# A minibinder against ATP synthase subunit delta

The starting design is a 74-residue minibinder that lays three helices against ATP synthase subunit delta from Bacillota. Every structure and outcome here is computed, and none comes from a binding experiment.

Target sequence: MRNASVAKRYGLALFTIAKEQQLIQEIENELRVVKEVFSQNKELTTLLQSPKLSLAKKKEFLKNVFTDISTNVLNTLFLLTDKQRIDQTTAVVDSYIAYANEDRGVAEATVYSVRELSTEELSTISQTFASKIGKQSLNIENVVDDSILGGVKVRIGNTIYDGSLTRKLVRIKKDIMLRRS

Starting design: MSPEELVERANERVREAIREILRELARATGLDEDVVLKFLIDERERYRAARDLIDDADDTIDDIIEAIRGEYSQ

The predicted pose of the binder on its target:
């Protein structure tokens, strides 16, 4: 099975073009819009994968929907549609973003907190954890999670850095036990 | 324009374009729009299952780059 490999090939191909044209961020911004539109409209993939619509009709559809994206992104969507891989659009976008992040030293992160964090608080978290993992910065999505008893939980890829109050209480207990031993 | 506004505008265009396509297909077939949509959904599921059984093109990264640029040989 080569589906993940296919998404990586398309993502890398688009990233290669974007880097050569010095449009990495601009194309990333467009791809984030494309990803969100596909995520919010299940019928879009259904129509684009239907054999009842000609390829010309599907291209016209895409052109009418995405009026504010570059030719590079639009042609990528045309190619995915022509190759019957439009259902992998989200994976292609994610792959492109991963290449772009590696190129500029950025890691994607989710920060869970009991309340919405300020810009300054998020900047501090970014600097602290980016340095910890050898990156320049984090691109943070702040998610409010009422179950956190204070502090924050930072997820980067598959790694979780748990600074919540619950985790602090466990750490304090261990420190007390070590001192008594 | 903010990214959120761009998404909302695209969403409106998606919904309008879907309605137009369903209306065109319903007119062409003589079927109701809801029936046409159900046929498209059912056909897609069968088509996807058949496609997953077939090993589709192993395009190289260079082939994909040429296609995106519009410079492929055919």
């Amino acid at each position: 099975m080569r589906n993940a490999s296919v998404a990586k090939r398309y993502g890398l191909a688009l990233f290669t073009i974007a880097k050569e044209q010095q449009l990495i961020q601009e194309i990333e911004n467009e791809l984030r819009v494309v990803k969100e539109v596909f995520s919010q409209n299940k019928e879009l993939t259904t129509l684009l994968q239907s054999p009842k619509l000609s390829l010309a009709k599907k291209k016209e559809f895409l052109k009418n929907v995405f009026t504010d994206i570059s030719t590079n992104v639009l042609n990528t969507l045309f190619l995915l549609t022509d190759k019957q891989r439009i259902d992998q659009t989200t994976a292609v976008v994610d792959s492109y973003i991963a290449y772009a992040n590696e190129d500029r030293g950025v890691a994607e992160a989710t920060v869970y907190s009991v309340r919405e964090l300020s810009t300054e608080e998020l900047s501090t978290i970014s600097q602290t954890f980016a340095s910890k993992i050898g990156k320049q910065s984090l691109n943070i999505e702040n998610v409010v999670d009422d179950s956190i008893l204070g502090g924050v939980k930072v997820r980067i890829g598959n790694t979780i850095y748990d600074g919540s109050l619950t985790r602090k209480l466990v750490r304090i207990k261990k420190d007390i036990m070590l001192r008594r031993s | 324009m903010s990214p959120e506004e761009l998404v909302e505008r695209a969403n409106e265009r998606v919904r309008e374009a879907i309605r137009e396509i369903l209306r065109e297909l319903a007119r062409a077939t003589g079927l109701d729009e809801d029936v046409v949509l159900k046929f498209l959904i059912d056909e897609r599921e069968r088509y996807r299952a058949a496609r997953d059984l077939i090993d589709d093109a192993d395009d190289t990264i260079d082939d994909i780059i040429e296609a995106i640029r519009g410079e492929y040989s055919q």

Target residues are always labelled as such; all others belong to the binder. Helix 1 runs along a largely hydrophobic strip that includes target Val33, Val37, Phe61 and Val65, with Asn11 hydrogen bonding to target Gln40 and Asn41. Helix 2 makes more polar contacts, around target Gln49, Gln84 and Asp87. A loop leads into helix 3, whose isoleucines cover the surface around target Ala13 and Ile17.

Each round mutates the running best, and mutations carry forward only if the variant ranks higher.

## The faces of helices 1 and 3

Round 1 changes Leu6 to Ile and Ala17 to Pro, both in helix 1, and is predicted to diminish binding. Ile6 keeps target Val33 but loses target Asp68, and Ala10 slips off target Val37. Pro17 still meets target Phe61, but proline lacks the backbone NH that a helix relies on and may distort this one.

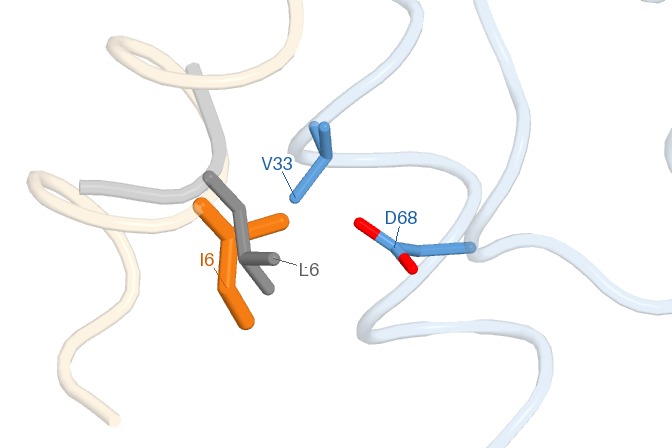
Leu6 to Ile beside target Val33 and Asp68, with the old side chain gray, the new one orange and target residues blue. Each close-up shows one of several predicted models, with close polar atoms joined by dashes; the text goes by what most predictions agree on, which may be fewer bonds.

In round 2, Asp56 to Glu in the loop and Ile68 to Tyr in helix 3 are predicted to be severely damaging. Asp56 only grazes the target, whereas Ile68 nestles against target Ile17, Asn72 and Thr76. The variant cannot be placed reliably, so its contacts are unknown; a tyrosine ring may be too large for this site.

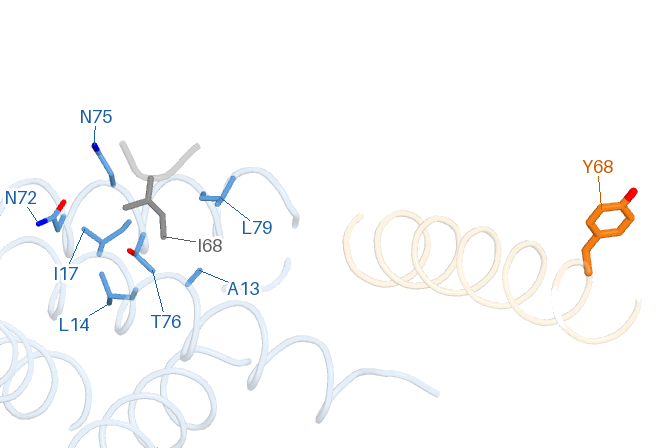
Ile68 to Tyr, laid onto the earlier design's pose, among target Ile17, Asn72, Asn75 and Thr76.

## Helix 2 and the neighbouring helices

Round 3 pairs Glu43 to Asp in helix 2 with Ile64 to Leu in helix 3, and ranks about level with the start. Asp43 stays on target Pro51 and adds a salt bridge to target Lys52. Leu64 holds target Arg9 and Tyr10 but lets go of target Ala13. The gains and losses may cancel.

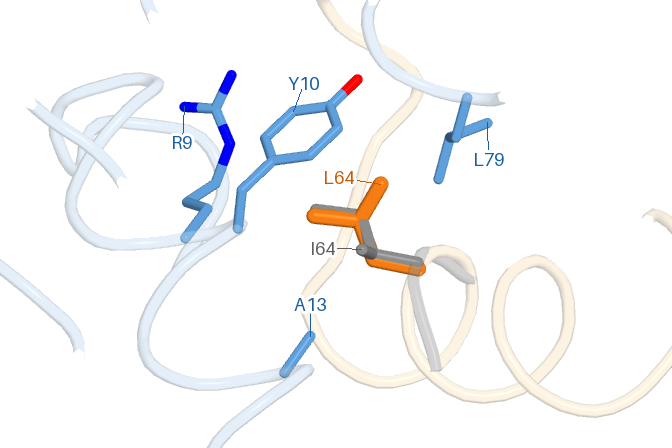
Ile64 to Leu with target Arg9, Tyr10, Ala13 and Leu79.

Leu37 to Phe and Leu40 to Met, both in helix 2, are predicted to be tolerated in round 4. Both leucines only skim the target, while Phe37 rests on target Glu43 and Met40 on target Leu47. Ile18 meanwhile loses that same leucine, so the packing may simply be redistributed.

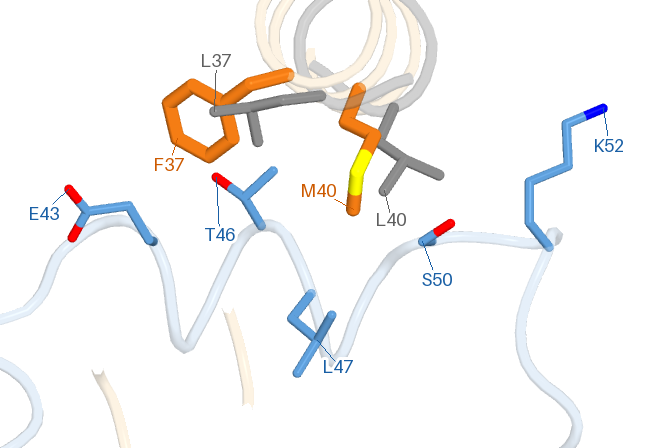
Leu37 to Phe and Leu40 to Met near target Glu43, Thr46, Leu47 and Lys52.

Round 5 takes Ala17 to Leu in helix 1 and Ile61 to Val in helix 3, and is predicted to boost binding. Leu17 keeps alanine's contact with target Phe61 and extends to target Asn64. The smaller Val61 still covers target Arg9, Leu12 and Ala13, and Asp59 gains a salt bridge to target Arg85. Extra buried surface at position 17 is a plausible cause, though neither mutation is tested alone. Both carry forward.

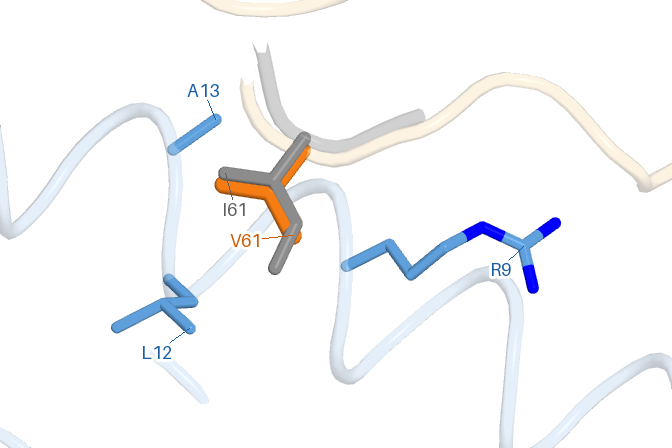
Ile61 to Val against target Arg9, Leu12 and Ala13.

## The early turns of helix 1 and the far end of helix 3

With Arg9 to His and Asn11 to His in helix 1, round 6 ranks lower than the running best. The salt bridge from Arg9 to target Asp68 disappears, and His9 merely brushes target Thr67. His11 keeps the hydrogen bond to target Asn41 but trades the one to target Gln40 for packing. Histidine, being mostly uncharged and bulkier than asparagine, may be a poor substitute at either site.

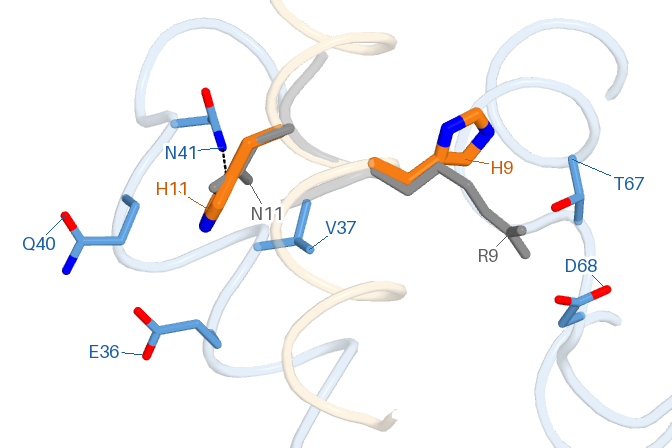
Arg9 to His and Asn11 to His with target Gln40, Asn41, Thr67 and Asp68.

Round 7, Ala10 to Met in helix 1 with Arg69 to Trp in helix 3, is predicted to be harmless. Met10 reaches beyond target Val37 to target Val33, Val65 and Phe66. Trp69 exchanges a salt bridge with target Glu20 for packing on target Ile17 and Glu20, and Arg13 loses target Thr67. The added hydrophobic contact may only repay the polar losses.

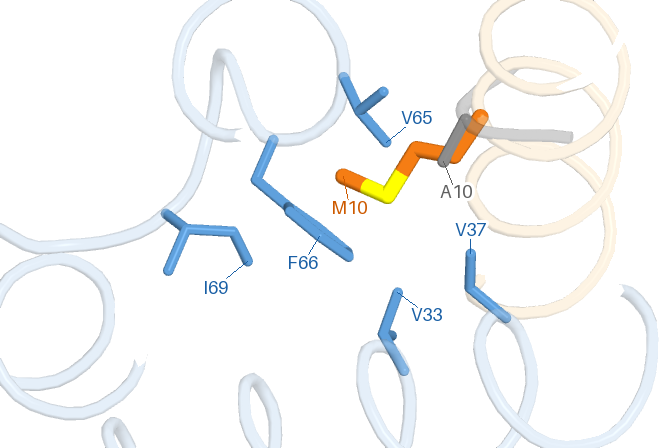
Ala10 to Met among target Val33, Val37, Val65 and Phe66.

Asn11 to Pro in helix 1 and Ala67 to Arg in helix 3 are predicted to diminish binding sharply in round 8. No dependable arrangement of the complex emerges. Proline removes the amide that bonds to target Gln40 and Asn41 and may kink the helix, while arginine brings bulk and charge to where alanine meets target Leu79. Either could be responsible.

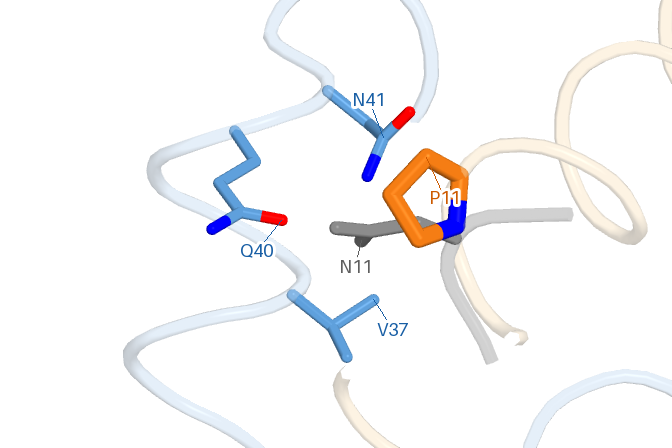
Asn11 to Pro beside target Val37, Gln40 and Asn41.

Round 9 changes Arg9 to Lys in helix 1 and Ile65 to Val in helix 3, leaving the ranking essentially unchanged. Lysine preserves the salt bridge to target Asp68, which suggests that either positive side chain serves. Val65 gives up target Thr16 but remains on target Ala13 and Ile17.

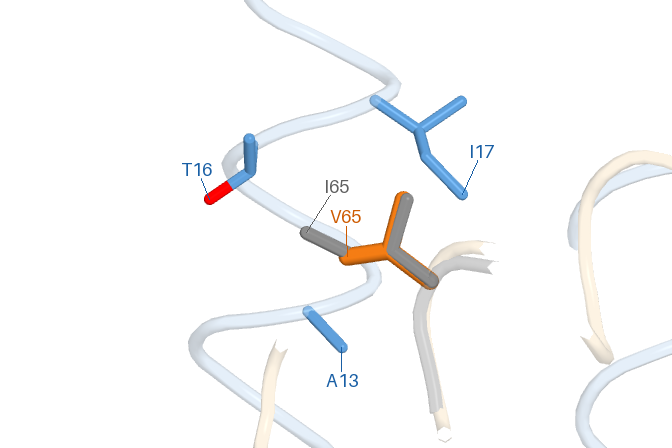
Ile65 to Val with target Ala13, Thr16 and Ile17.

## Helix 2 and the outer contacts of helix 1

In round 10, Ile21 to Lys in helix 1 and Leu40 to Tyr in helix 2 are predicted to be very harmful. Ile21 lies on target Leu53 and Phe61, and lysine retains only the leucine. Position 40 shifts from target Lys52 to target Thr46, Leu47 and Ser50. A charge in a hydrophobic patch is a likely cost, although crowding by the tyrosine could also contribute.

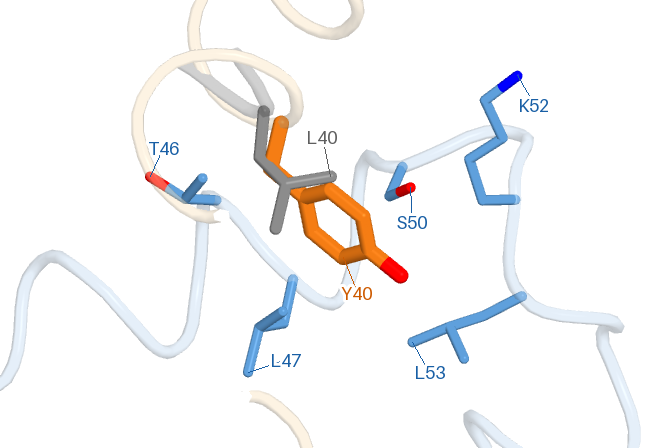
Leu40 to Tyr near target Thr46, Leu47, Ser50 and Lys52.

Round 11 combines Leu6 to Met in helix 1 with Leu53 to Glu in helix 2, and is predicted to be tolerated. Met6 keeps target Val33 and drops target Asp68. Position 53 has no lasting contact before or after, which probably explains why it accepts a charge.

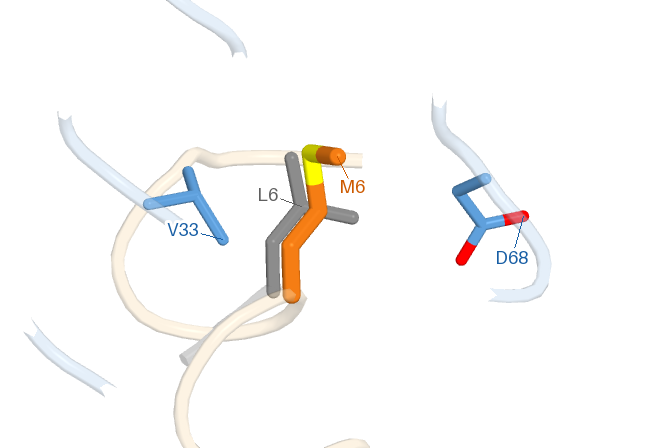
Leu6 to Met beside target Val33 and Asp68.

Leu6 to Glu in helix 1 and Arg44 to Glu in helix 2 rank on a par with the running best in round 12. Glu6 still touches target Val33, despite sitting near the like charge of target Asp68. Glu44 stays on target Thr46, leaves target Thr45 and replaces the hydrogen bond to target Gln49 with packing. New hydrogen bonds from Arg13 to the backbone of target Asn64 and Val65 may compensate.

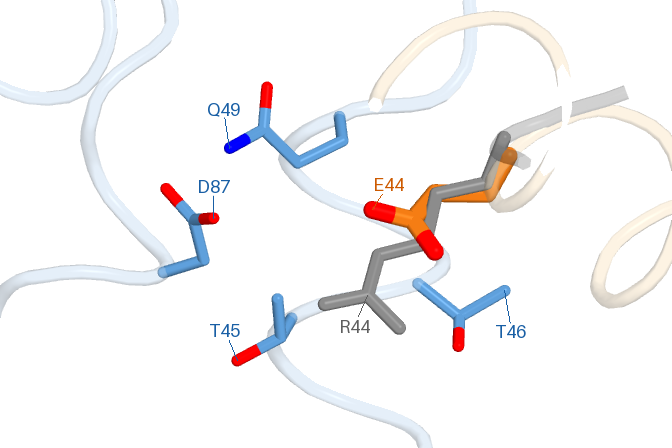
Arg44 to Glu with target Thr45, Thr46, Gln49 and Asp87.

## The middle turns of the helices and the loop

Round 13 introduces Val14 to Arg in helix 1 and Arg51 to Ala in helix 2, and ranks far lower. The variant has no trustworthy placement on the target. Val14 sits against target Asn41 and Val65, where a long, charged side chain may not fit. Alanine also cannot reproduce the bonds from Arg51 to target Gln84 and Asp87, so the cause remains open.

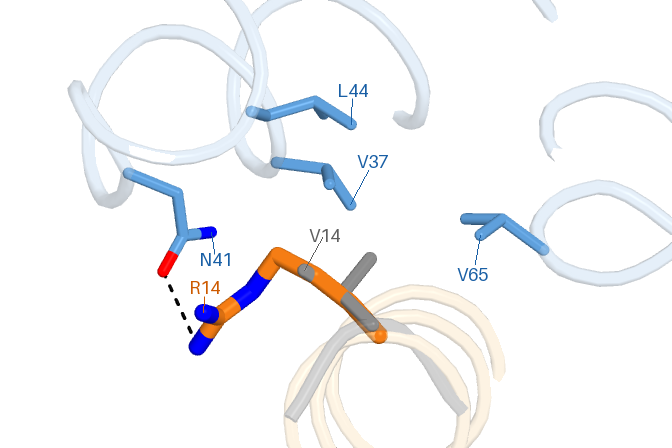
Val14 to Arg among target Val37, Asn41, Leu44 and Val65.

In round 14, Ile65 to Leu and Ile68 to Pro in helix 3 are predicted to be damaging. Leu65 keeps target Ala13 but loses target Thr16 and Ile17. Pro68 stays on target Ile17 and exchanges target Asn75 and Thr76 for target Leu14 and Asn72. Contacts also change at Asp59, Val61 and Asp63, as might happen if proline reseats the helix.

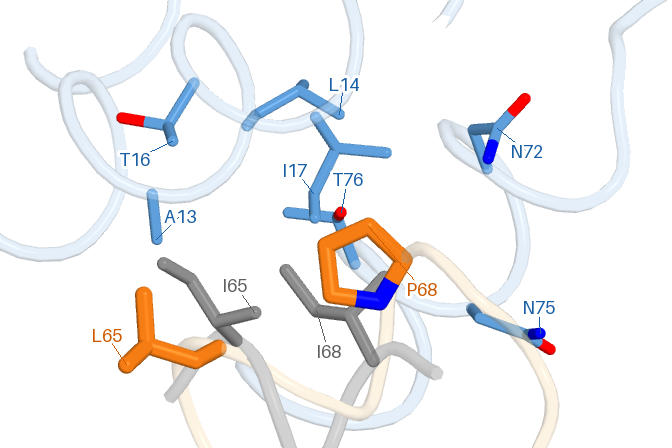
Ile65 to Leu and Ile68 to Pro with target Ala13, Leu14, Ile17 and Asn72.

Round 15 changes Tyr47 to Asn in helix 2 and Ala57 to Lys in the loop, and is predicted to be advantageous. Asn47 retains little of tyrosine's contact with target Pro51, and Lys57 loses alanine's faint contact with target Arg9 and Arg85. Arg51 gives up its bonds to target Gln84 and Asp87 and leans on target Gln49, while Ile54 meets target Gln84. These contacts do not clearly explain the gain. Both mutations are kept.

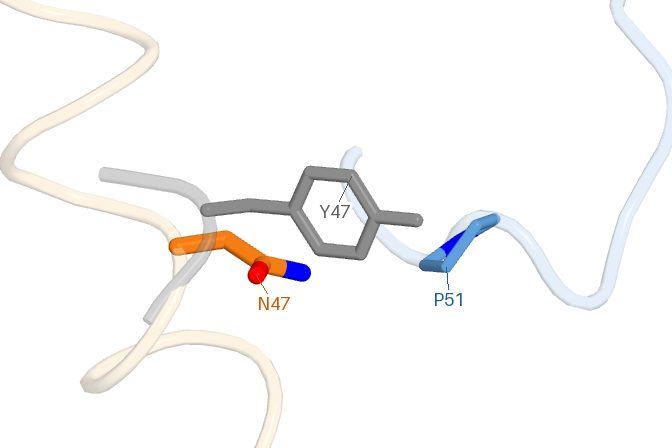
Tyr47 to Asn beside target Pro51.

Leu6 to Ala in helix 1 and Ile65 to Ala in helix 3 are predicted to be harmless in round 16. Ala6 still reaches target Val33, and Ala65 target Ala13 and Ile17. The lost contacts, with target Asp68 and Thr16 respectively, appear dispensable.

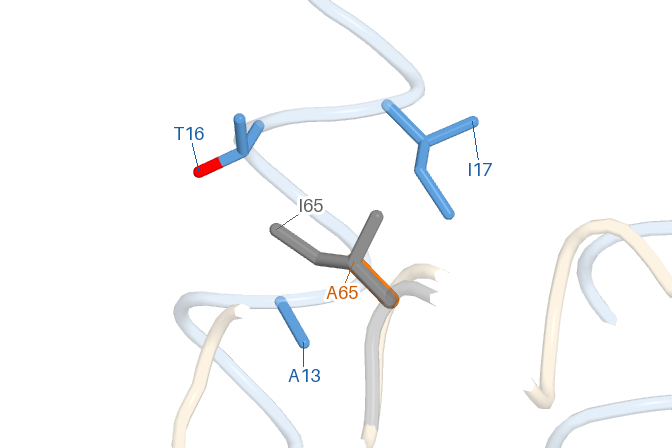
Ile65 to Ala with target Ala13, Thr16 and Ile17.

Round 17 takes Val14 to Ala in helix 1 and Lys57 to Gly in the loop, and is predicted to be helpful. Ala14 keeps target Val65 and releases target Asn41, while Ile18 gains target Leu44. Position 57 stays free of stable contact. A smaller residue may let helix 1 settle closer, or glycine may relax the loop. Both mutations join the running best.

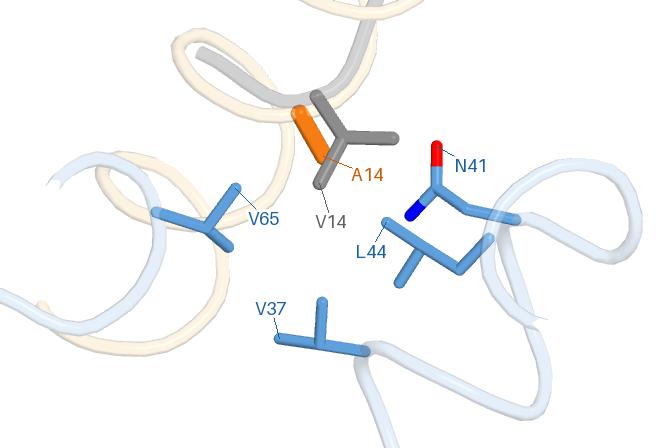
Val14 to Ala among target Val37, Asn41, Leu44 and Val65.

## The whole interface

The round 17 design is the best overall, ranking far higher than the start with a confidently predicted interface. Its net mutations are Val14 to Ala, Ala17 to Leu, Tyr47 to Asn, Ala57 to Gly and Ile61 to Val.

Final design: MSPEELVERANERARELIREILRELARATGLDEDVVLKFLIDERERNRAARDLIDDGDDTVDDIIEAIRGEYSQ

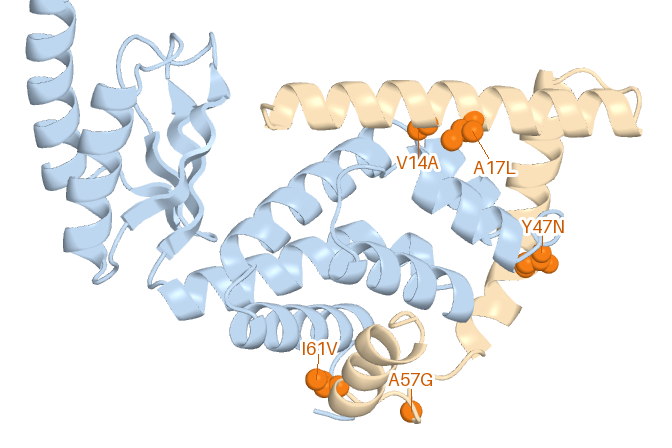
The final complex, with the target pale blue, the binder pale orange and side chains that differ from the start as orange spheres.

On helix 1, the predictions favor a small residue at 14, followed by aliphatic side chains at 17, 18 and 21 around target Phe61. They also favor keeping Asn11 for target Gln40 and Asn41, and a positive charge at 9 for target Asp68. On helix 3, they favor aliphatic residues at 61, 64 and 68 along the surface around target Ala13 and Ile17, with alanine retained at 67. Positions 6 and 65 and much of helix 2 are more forgiving, and extra contacts alone do not ensure a higher rank.

Because the mutations come in pairs, individual warnings are inferences. The predictions argue against proline within the contacting helices, long charged side chains at 14, 21 or 67, and a bulky ring at 68.